# Changing an antibody Fv against ribosomal protein eL31

Target, large ribosomal subunit protein eL31: MVKQEEKSIDTTVNLHKQCHKISFKKKAPRAIREIVAIAKKTMGTDDVRIDTELNKFIWSNGIRNIPRRVRVRLCKRKNEEEGAQSQFYTLVQHLQVDSYHGLLTEKTKAE

Starting Fv, with heavy (HC) and light (LC) chains each numbered sequentially: VH: QVQLQETGGGLVQPGASMKLSCKASGFTYTSYYIYWVRQRPGQGLEWVAWISMGNSATDYNDKVKGRATITRDTSSNTAYLQMSSLTSEDTAVYYCARSRMGLQYWGQGTTVTVSS VL: DIVLTQTPLTLPVSPGQRATISCRASQSLDIGYQIFLQWYQQKPGQPPKLLVYWATYLKSGVPARFSGSGSGTDFTLTIHPVEPEDFATYFCQQDYSSPWTFGGGTKLEIK

Structure prediction before any mutation:
């Protein structure tokens, strides 16, 4: 049973916990895969797309030195592309924050 | 409707300064980047700088480092590009743009002409 | 800096035919999940207009006659069939790493 609606959720991903045991040469690509996996689970879509600003943040200190945590907005939207295989996709956006302290998973308004 | 509008272009003398504005409207999401891209006459596109509208982080093309400053005013959703020590190589149409999935939103451009 | 090399520089075609434009990157634009290569159309006196993002994704509202393909360092924009409004200059662009760079452009001309 799949309920499909547009929604947005802000959440913090703990990349340190998700990327342990990964060689540091592979950490940035693995961090992206973990973010994608969380987006798929949270939003119920197979089609997940990484916003450029998020990619820039994950790679900002090179392939080896990923951020320990990242705040993201998961935006589930109707797929209006011609020939689209999926009815919905999730865009993952970077939220720049000063501190991760006290931030909880929250519903929010999509842009 | 998402819209971007550049202003501040015109004719300037070599060695002078300029300040361009990019006003954004129609956005409800405030944690985004504004990019400046220029196009010299008859030539291709060149990225100049970007600024985060969320936290004022910036980056610049090496060609303009040291003489360019990009700033923002969050209350007016406006980004500013100030450049000094202008040369004829800075003559171009200057676009501002916003990335989302690629550079989806572009302004109409403002023309800066640097001539002696 | 990532150099994007477009071929051909000028491409004469007749309306109704297929146009194929190539973009080669000096290094891979691929993070394992997603490819950071865009295609833009530009007509004289106008700003660029996004057609394809992340190598293969068609922006909403762009006709299905446009398609993007490729991976790694070699990318292609295909227009089939070419319509009269498609005569313009086309640029590839990467947002994998700073500085963001553009290809030199391919001018699609009526034959």
């Amino acid at each position: 049973m799949v309920k499909q609606e547009e929604k947005s959720i802000d959440t913090t991903v703990n990349l340190h916990k998700q990327c342990h045991k990964i060689s540091f040469k592979k950490k940035a690509p693995r961090a992206i895969r973990e973010i994608v996996a969380i987006a798929k689970k949270t939003m119920g879509t197979d089609d997940v797309r990484i916003d450029t600003e998020l990619n820039k943040f994950i790679w900002s200190n090179g392939i080896r030195n990923i951020p320990r945590r990242v705040r993201v907005r998961l935006c589930k939207r109707k797929n209006e592309e011609e020939g689209a295989q999926s009815q919905f996709y999730t865009l993952v956006q970077h939220l720049q924050v000063d501190s991760y302290h006290g931030l909880l998973t929250e519903k929010t308004k999509a842009e | 409707q998402v819209q971007l509008q550049e202003t501040g272009g015109g004719l300037v003398q070599p060695g002078a300064s300029m300040k361009l504005s990019c006003k954004a409207s129609g956005f409800t999401y405030t944690s985004y980047y504004i990019y400046w891209v220029r196009q010299r006459p008859g030539q291709g596109l060149e990225w100049v700088a970007w600024i985060s509208m969320g936290n004022s982080a910036t980056d610049y093309n090496d060609k303009v480092k040291g003489r360019a400053t990009i700033t923002r005013d969050t209350s007016s959703n406006t980004a500013y590009l100030q450049m000094s020590s202008l040369t004829s190589e800075d003559t171009a149409v200057y676009y501002c743009a916003r990335s989302r999935m690629g550079l989806q939103y572009w302004g109409q451009g403002t023309t800066v002409t640097v001539s002696s | 800096d990532i150099v994007l090399t477009q071929t051909p520089l000028t491409l004469p075609v007749s309306p109704g035919q297929r146009a194929t434009i190539s973009c080669r990157a000096s290094q891979s634009l691929d993070i394992g999940y997603q490819i950071f290569l865009q295609w833009y159309q530009q007509k004289p006196g106008q700003p660029p207009k996004l057609l394809v993002y992340w190598a293969t994704y068609l922006k909403s509202g762009v006709p299905a006659r446009f398609s993007g393909s490729g991976s790694g360092t070699d990318f292609t924009l295909t227009i089939h069939p070419v319509e009269p409004e498609d005569f313009a200059t086309y640029f590839c662009q990467q947002d994998y790493s700073s500085p963001w760079t553009f290809g030199g452009g391919t001018k699609l001309e009526i034959k």

All structures and effects of changes described here are computed predictions, not measurements.

## LC I31V/Y33S

Problem: LC I31 rests against target I32, N55 and W59. LC Y33 touches target V36 and V48 and hydrogen-bonds to the latter's backbone. Would LC I31V/Y33S hurt the binder's grip?

Solution: Yes, it is predicted to weaken binding, so the starting design remains the parent. The variant cannot be placed reliably. Shrinking both side chains may remove too much contact surface.

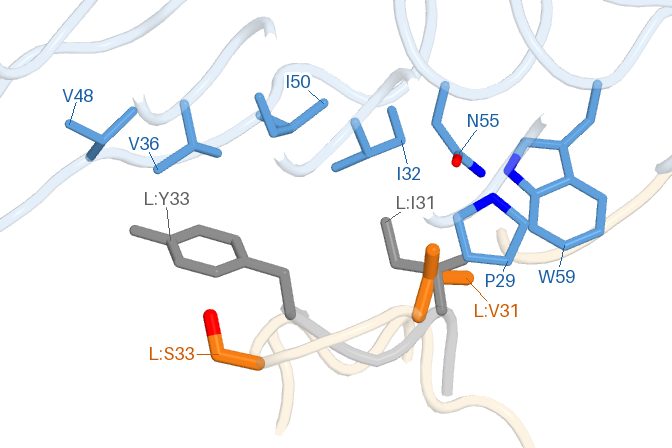
LC I31V/Y33S laid onto the parent's pose near target I32, V36, V48 and W59, with old side chains gray, new ones orange and target residues blue. Throughout, dashed lines are the polar contacts of just the one model drawn; the text follows the consensus of the predictions, so the two can differ.

## LC Y33A/L58E

Problem: LC Y33 lies against target V36 and V48, while LC L58 only grazes target E81. Should we expect LC Y33A/L58E to boost binding?

Solution: No, expect a decline. Again no dependable pose emerges. Both variants so far remove the LC Y33 ring, making it the likeliest cause.

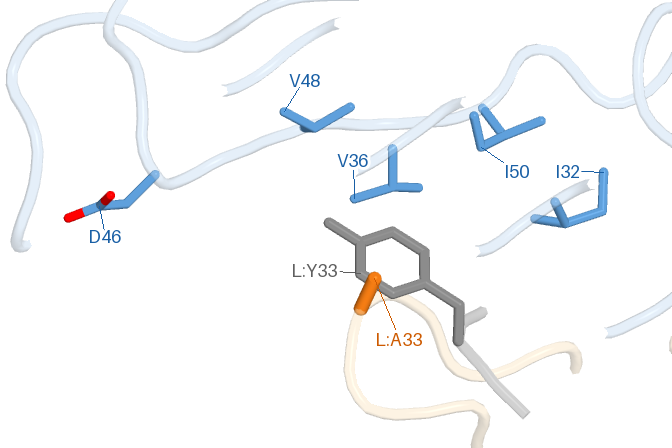
LC Y33A near target I32, V36, V48 and I50.

## LC I31V/Y96W

Problem: LC I31 contacts target I32, N55 and W59, and LC Y96 just reaches the last two. Does LC I31V/Y96W reduce affinity?

Solution: No, predicted affinity rises greatly, and this variant becomes the parent. LC W96 now covers target N55 and W59, while LC V31 makes no lasting contact. The larger ring probably suits this helix face, though neither change is tested alone. LC Y33 also leaves target V36 and the V48 backbone.

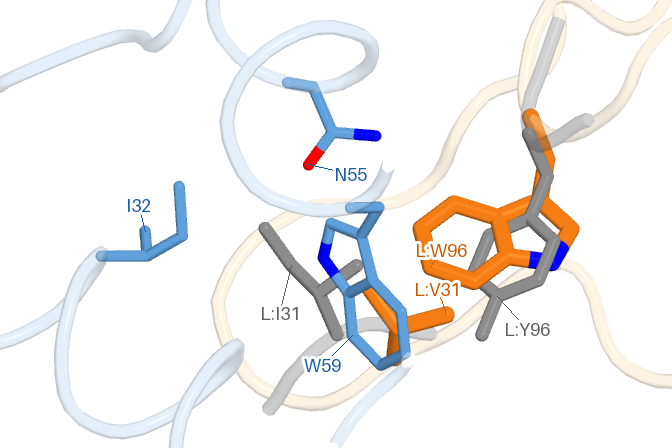
LC I31V/Y96W beside target I32, N55 and W59.

## HC S52N and LC Y57R

Problem: HC S52 hydrogen-bonds to target Q96, and LC Y57 leans on target R49 and E81. Claim: HC S52N with LC Y57R binds better than the parent. Agree or disagree?

Solution: Disagree; it is predicted to bind far worse. HC N52 loses hold of target Q96. LC R57 forms a salt bridge with target D47 but sits near target R49, so repulsion and the missing hydrogen bond may outweigh the new pair.

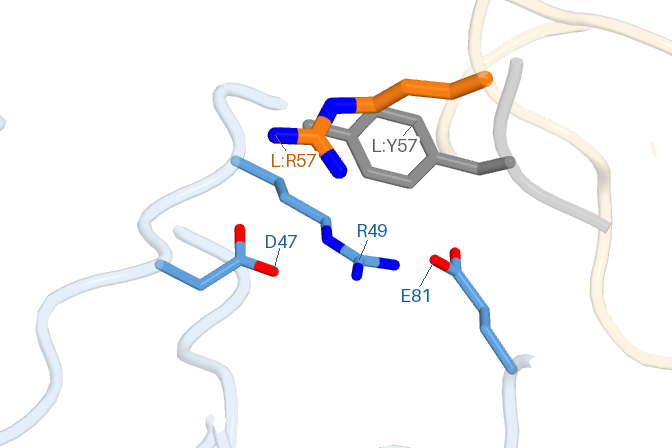
LC Y57R among target D47, R49 and E81.

## HC Y35R and LC Y57I

Problem: HC Y35 hydrogen-bonds to target E53 and K56, and LC Y57 meets target R49 and E81. Which way does affinity move with HC Y35R and LC Y57I?

Solution: Sharply downward, in the prediction. HC R35 merely brushes target T52, and LC I57 has no stable partner. Neither replacement seems to reproduce the fit of its tyrosine.

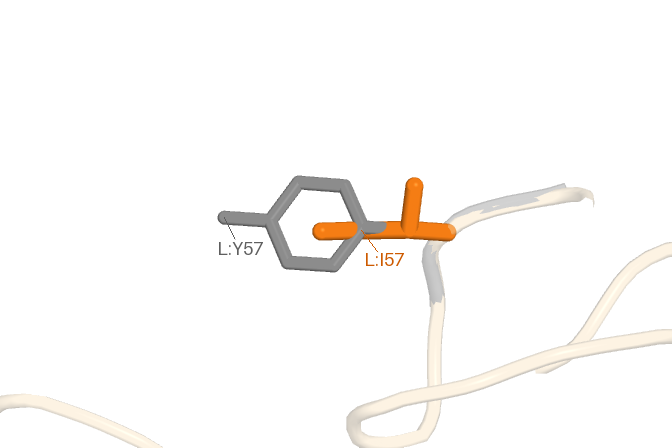
LC Y57I, with the parent laid onto the variant's pose and no target residue close enough to draw.

## HC M101T and LC F36Y

Problem: HC M101 sits against target Y89 and L91, and its backbone bonds to target D51. LC F36 touches target N55. Would HC M101T with LC F36Y loosen the grip?

Solution: No, binding is expected to hold steady, and the parent stays. HC T101 keeps target D51 and L91 but loses Y89. LC Y36 adds contact with target T52 and a hydrogen bond to the target I50 backbone. Gain and loss may cancel.

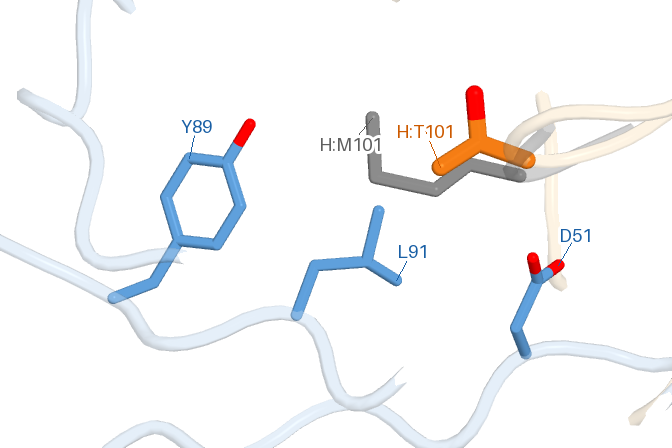
HC M101T beside target D51, Y89 and L91.

## HC S31D/Y33L

Problem: HC S31 touches target L95 and bonds to the target Q96 backbone. HC Y33 lies across target E53 and K56. Is HC S31D/Y33L likely to boost binding?

Solution: No, expect a steep decline. Without a trustworthy pose, contacts cannot explain it. Leucine may be a poor substitute for the broad, flat ring.

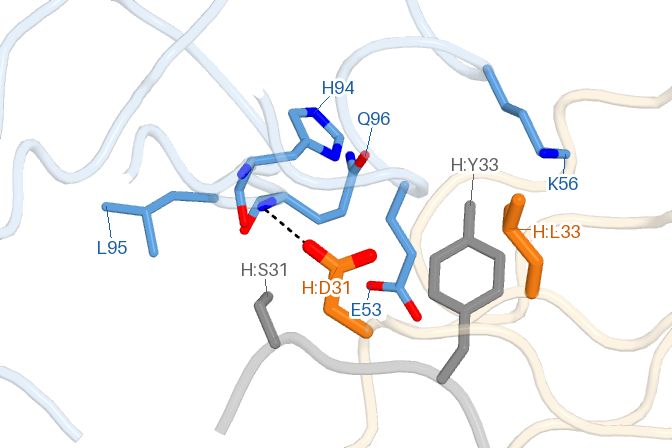
HC S31D/Y33L near target E53, K56, L95 and Q96.

## HC Y33I and LC Y33F

Problem: HC Y33 contacts target E53 and K56. In this parent, LC Y33 rests on target I32 and N55 and hydrogen-bonds to target N55 and W59. Does HC Y33I with LC Y33F reduce affinity?

Solution: Yes, modelled affinity falls greatly, and the binder's placement is uncertain. Phenylalanine lacks the hydrogen-bonding hydroxyl and isoleucine lacks the ring, so either loss could be responsible.

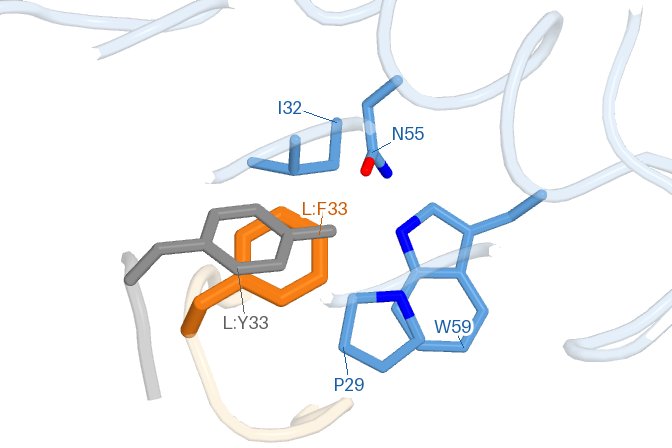
LC Y33F near target P29, I32, N55 and W59.

## HC M101E and LC S98D

Problem: HC M101 contacts target D51, Y89 and L91, while LC S98 has no consistent partner. Claim: HC M101E with LC S98D binds better than the parent. Agree or disagree?

Solution: Agree; it is predicted to bind better and becomes the parent. HC E101 keeps those contacts, adding a salt bridge to target R77 and a hydrogen bond to target Y89. LC D98 pairs with target K56. Each acid meets a positive charge, so both plausibly help.

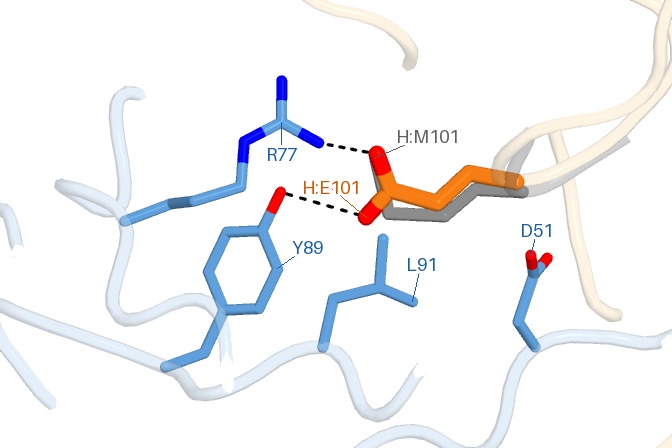
HC M101E among target D51, R77, Y89 and L91.

## HC N55K and LC Y53V

Problem: HC N55 skims target Q96, and the framework residue LC Y53 hydrogen-bonds to target R49. Where does affinity go with HC N55K and LC Y53V?

Solution: Nowhere much, as computed, so the parent stays. HC K55 lies along target Q96 and V97 and bonds to the latter's backbone, while LC V53 loses target R49. One hydrogen bond seems to be traded for another.

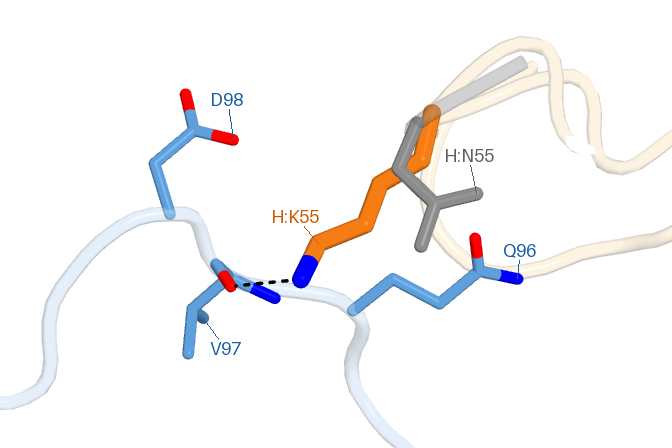
HC N55K beside target Q96, V97 and D98.

## HC Y35T and LC D98F

Problem: HC Y35 hydrogen-bonds to target E53, and LC D98 pairs with target K56. Would HC Y35T with LC D98F hurt the grip?

Solution: Yes, predicted binding is much weaker. HC T35 makes no lasting contact, and LC F98 touches target K56 without balancing its charge. Losing two polar links to one helix is the likely cost.

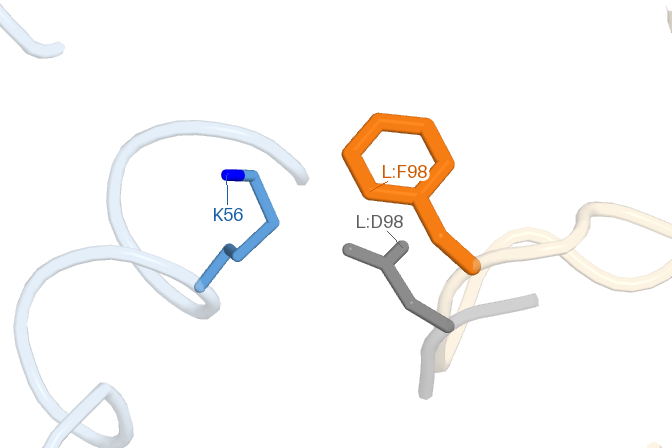
LC D98F beside target K56.

## HC N55H and LC Y33N

Problem: HC N55 hardly reaches target Q96, while LC Y33 engages target I32, N55 and W59. Should we expect a boost from HC N55H with LC Y33N?

Solution: No, expect a large decline. HC H55 gains a bond to the target Q96 backbone, but LC N33 disengages, and the bond from HC Y35 to target E53 disappears. Asparagine is probably too short to do the tyrosine's job.

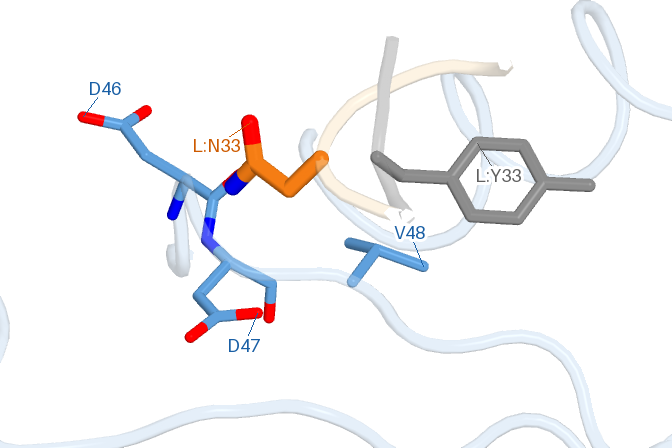
LC Y33N near target D46, D47 and V48, with the parent laid onto the variant's pose.

## HC Y32F/E101L

Problem: HC Y32 grazes target E53, while HC E101 bonds to target D51, R77 and Y89 and touches target L91. Does HC Y32F/E101L reduce affinity?

Solution: Yes, computed affinity drops sharply. HC F32 still grazes target E53, but HC L101 retains only target L91. The lost polar bonds probably matter most, suggesting that this site needs more than a hydrophobic side chain.

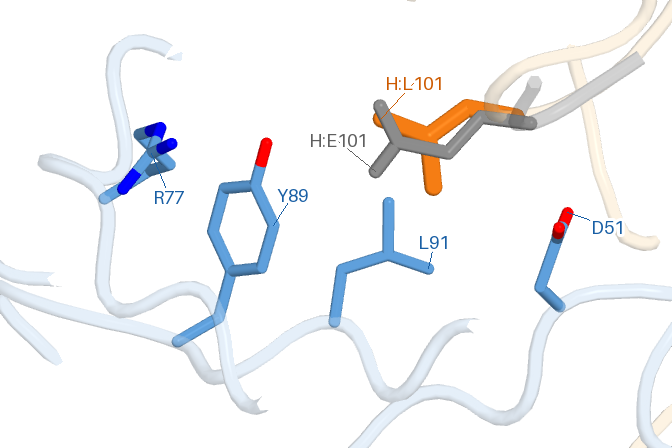
HC E101L among target D51, R77, Y89 and L91.

## HC M53S/A57K

Problem: Neither HC M53 nor HC A57 keeps in contact with the target. Claim: HC M53S/A57K binds better than the parent. Agree or disagree?

Solution: Agree; predicted binding improves, and both changes are carried forward. HC S53 hydrogen-bonds to the backbone of target Q96, and HC K57 rests against that residue. Nearby, HC S31 gains bonds to target R73 and Q93, and HC Y33 to target H94. Together the changes appear to seat the HC loops better, although HC R100 loses a salt bridge to target E111.

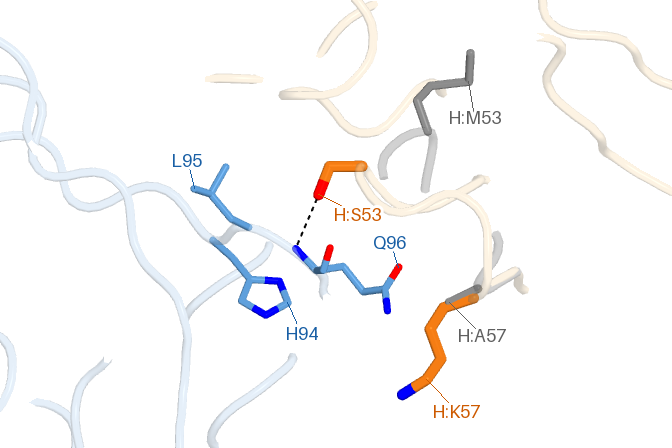
HC M53S/A57K near target H94, L95 and Q96, with the parent laid onto the variant's pose.

## HC Y32N/S99K

Problem: HC Y32 now hydrogen-bonds to target E111, and HC S99 to target E53. Which way does affinity move with HC Y32N/S99K?

Solution: Far downward, by prediction. HC K99 forms a salt bridge with target D51 and a hydrogen bond to target T52, but HC N32 only brushes target Q93 and E111. The newly gained bonds of HC S31 and HC Y33 vanish, which may cost more than the lysine supplies.

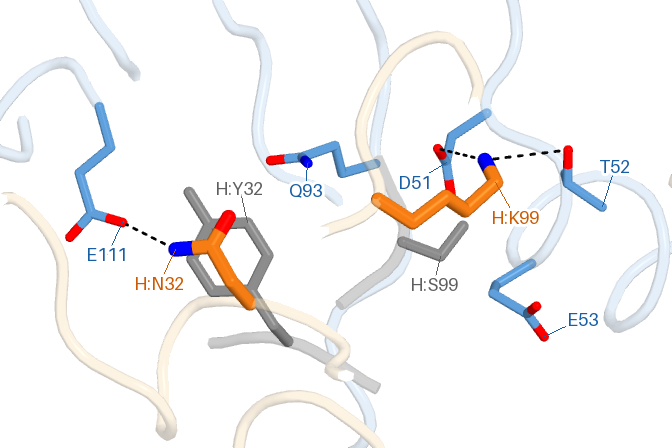
HC Y32N/S99K near target D51, T52, E53, Q93 and E111.

## LC Y53K/Y57F

Problem: LC Y53 hydrogen-bonds to target R49, and LC Y57 lies against the same arginine. Would LC Y53K/Y57F weaken the grip?

Solution: No, modelled binding holds about steady, and the parent is kept. LC F57 contacts target R49 and E81, suggesting that the ring matters more than the hydroxyl. LC K53 puts a positive charge near target R49, and the contacts do not explain why this is tolerated.

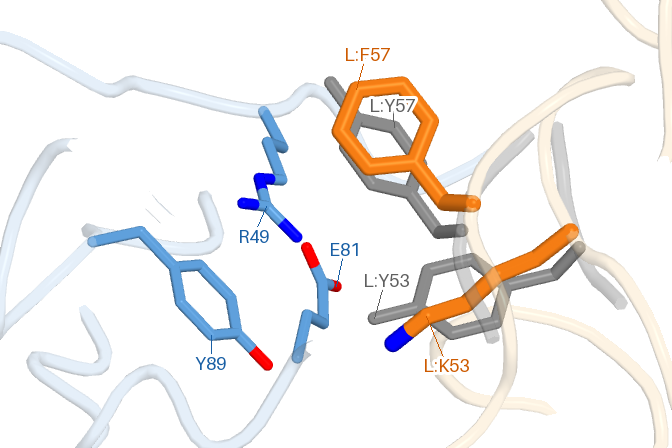
LC Y53K/Y57F near target R49, E81 and Y89.

## HC S31Q/K57Y

Problem: HC S31 bonds to target R73 and Q93, and HC K57 touches target Q96. Should HC S31Q/K57Y boost binding?

Solution: No, expect a decline. HC Q31 engages target L95 and Q96 instead, HC Y57 finds no stable partner, and HC S53 loses its bond to the target Q96 backbone. The bulkier residues may unsettle this close network.

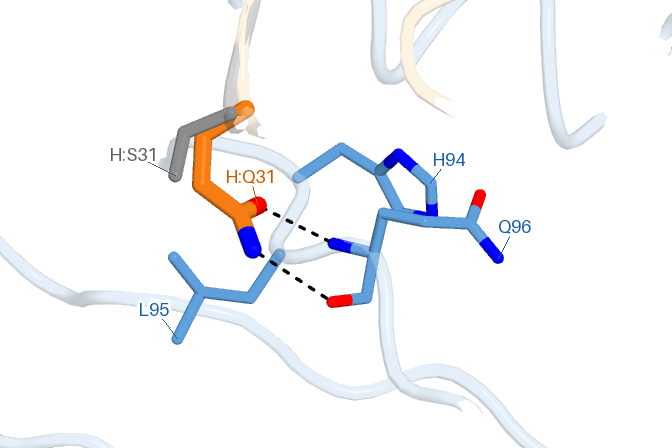
HC S31Q near target H94, L95 and Q96, with the parent laid onto the variant's pose.

## HC Y35D and LC Y33I

Problem: HC Y35 hydrogen-bonds to target E53, and LC Y33 to target N55 and W59. Does HC Y35D with LC Y33I reduce affinity?

Solution: Yes, predicted affinity decreases greatly. The binder shifts, with HC D35 pairing with target K56 and LC I33 touching target V36 and I50. Bonds to target R73 and E111 are lost too, so the new contacts apparently cannot replace the tyrosines' anchoring.

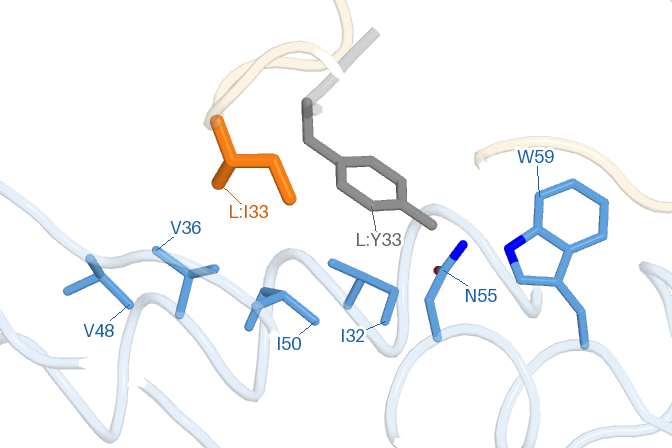
LC Y33I among target I32, V36, I50, N55 and W59.

## What this target wants

The best design combines HC M53S/A57K/M101E with LC I31V/Y96W/S98D. Its interface is confidently modelled, and it is predicted to bind far better than the start.

Final sequence: VH: QVQLQETGGGLVQPGASMKLSCKASGFTYTSYYIYWVRQRPGQGLEWVAWISSGNSKTDYNDKVKGRATITRDTSSNTAYLQMSSLTSEDTAVYYCARSREGLQYWGQGTTVTVSS VL: DIVLTQTPLTLPVSPGQRATISCRASQSLDVGYQIFLQWYQQKPGQPPKLLVYWATYLKSGVPARFSGSGSGTDFTLTIHPVEPEDFATYFCQQDWSDPWTFGGGTKLEIK

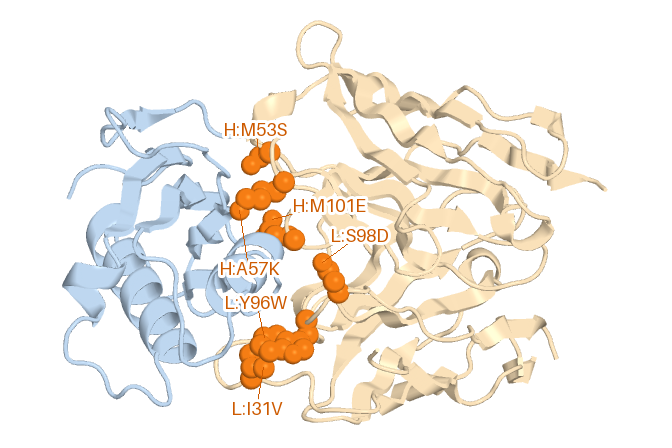
The final complex, with the target pale blue, the binder pale orange and changed side chains as orange spheres.

The predictions favor aromatic residues along the target helix spanning T52 to W59: tryptophan at LC 96, and hydrogen-bonding tyrosines at LC 33, HC 33 and HC 35. They favor acids at HC 101 and LC 98, facing target R77 and K56. Around target Q93 to Q96 they prefer small serines at HC 31, 52 and 53, with lysine at HC 57. A ring at LC 57 suits target R49, while LC 53 appears more forgiving.

Because the changes come in pairs, these individual preferences are inferences. The predictions argue against replacing the anchoring tyrosines, swapping the acids for hydrophobic residues, or crowding the serines, even when a variant gains a salt bridge in exchange.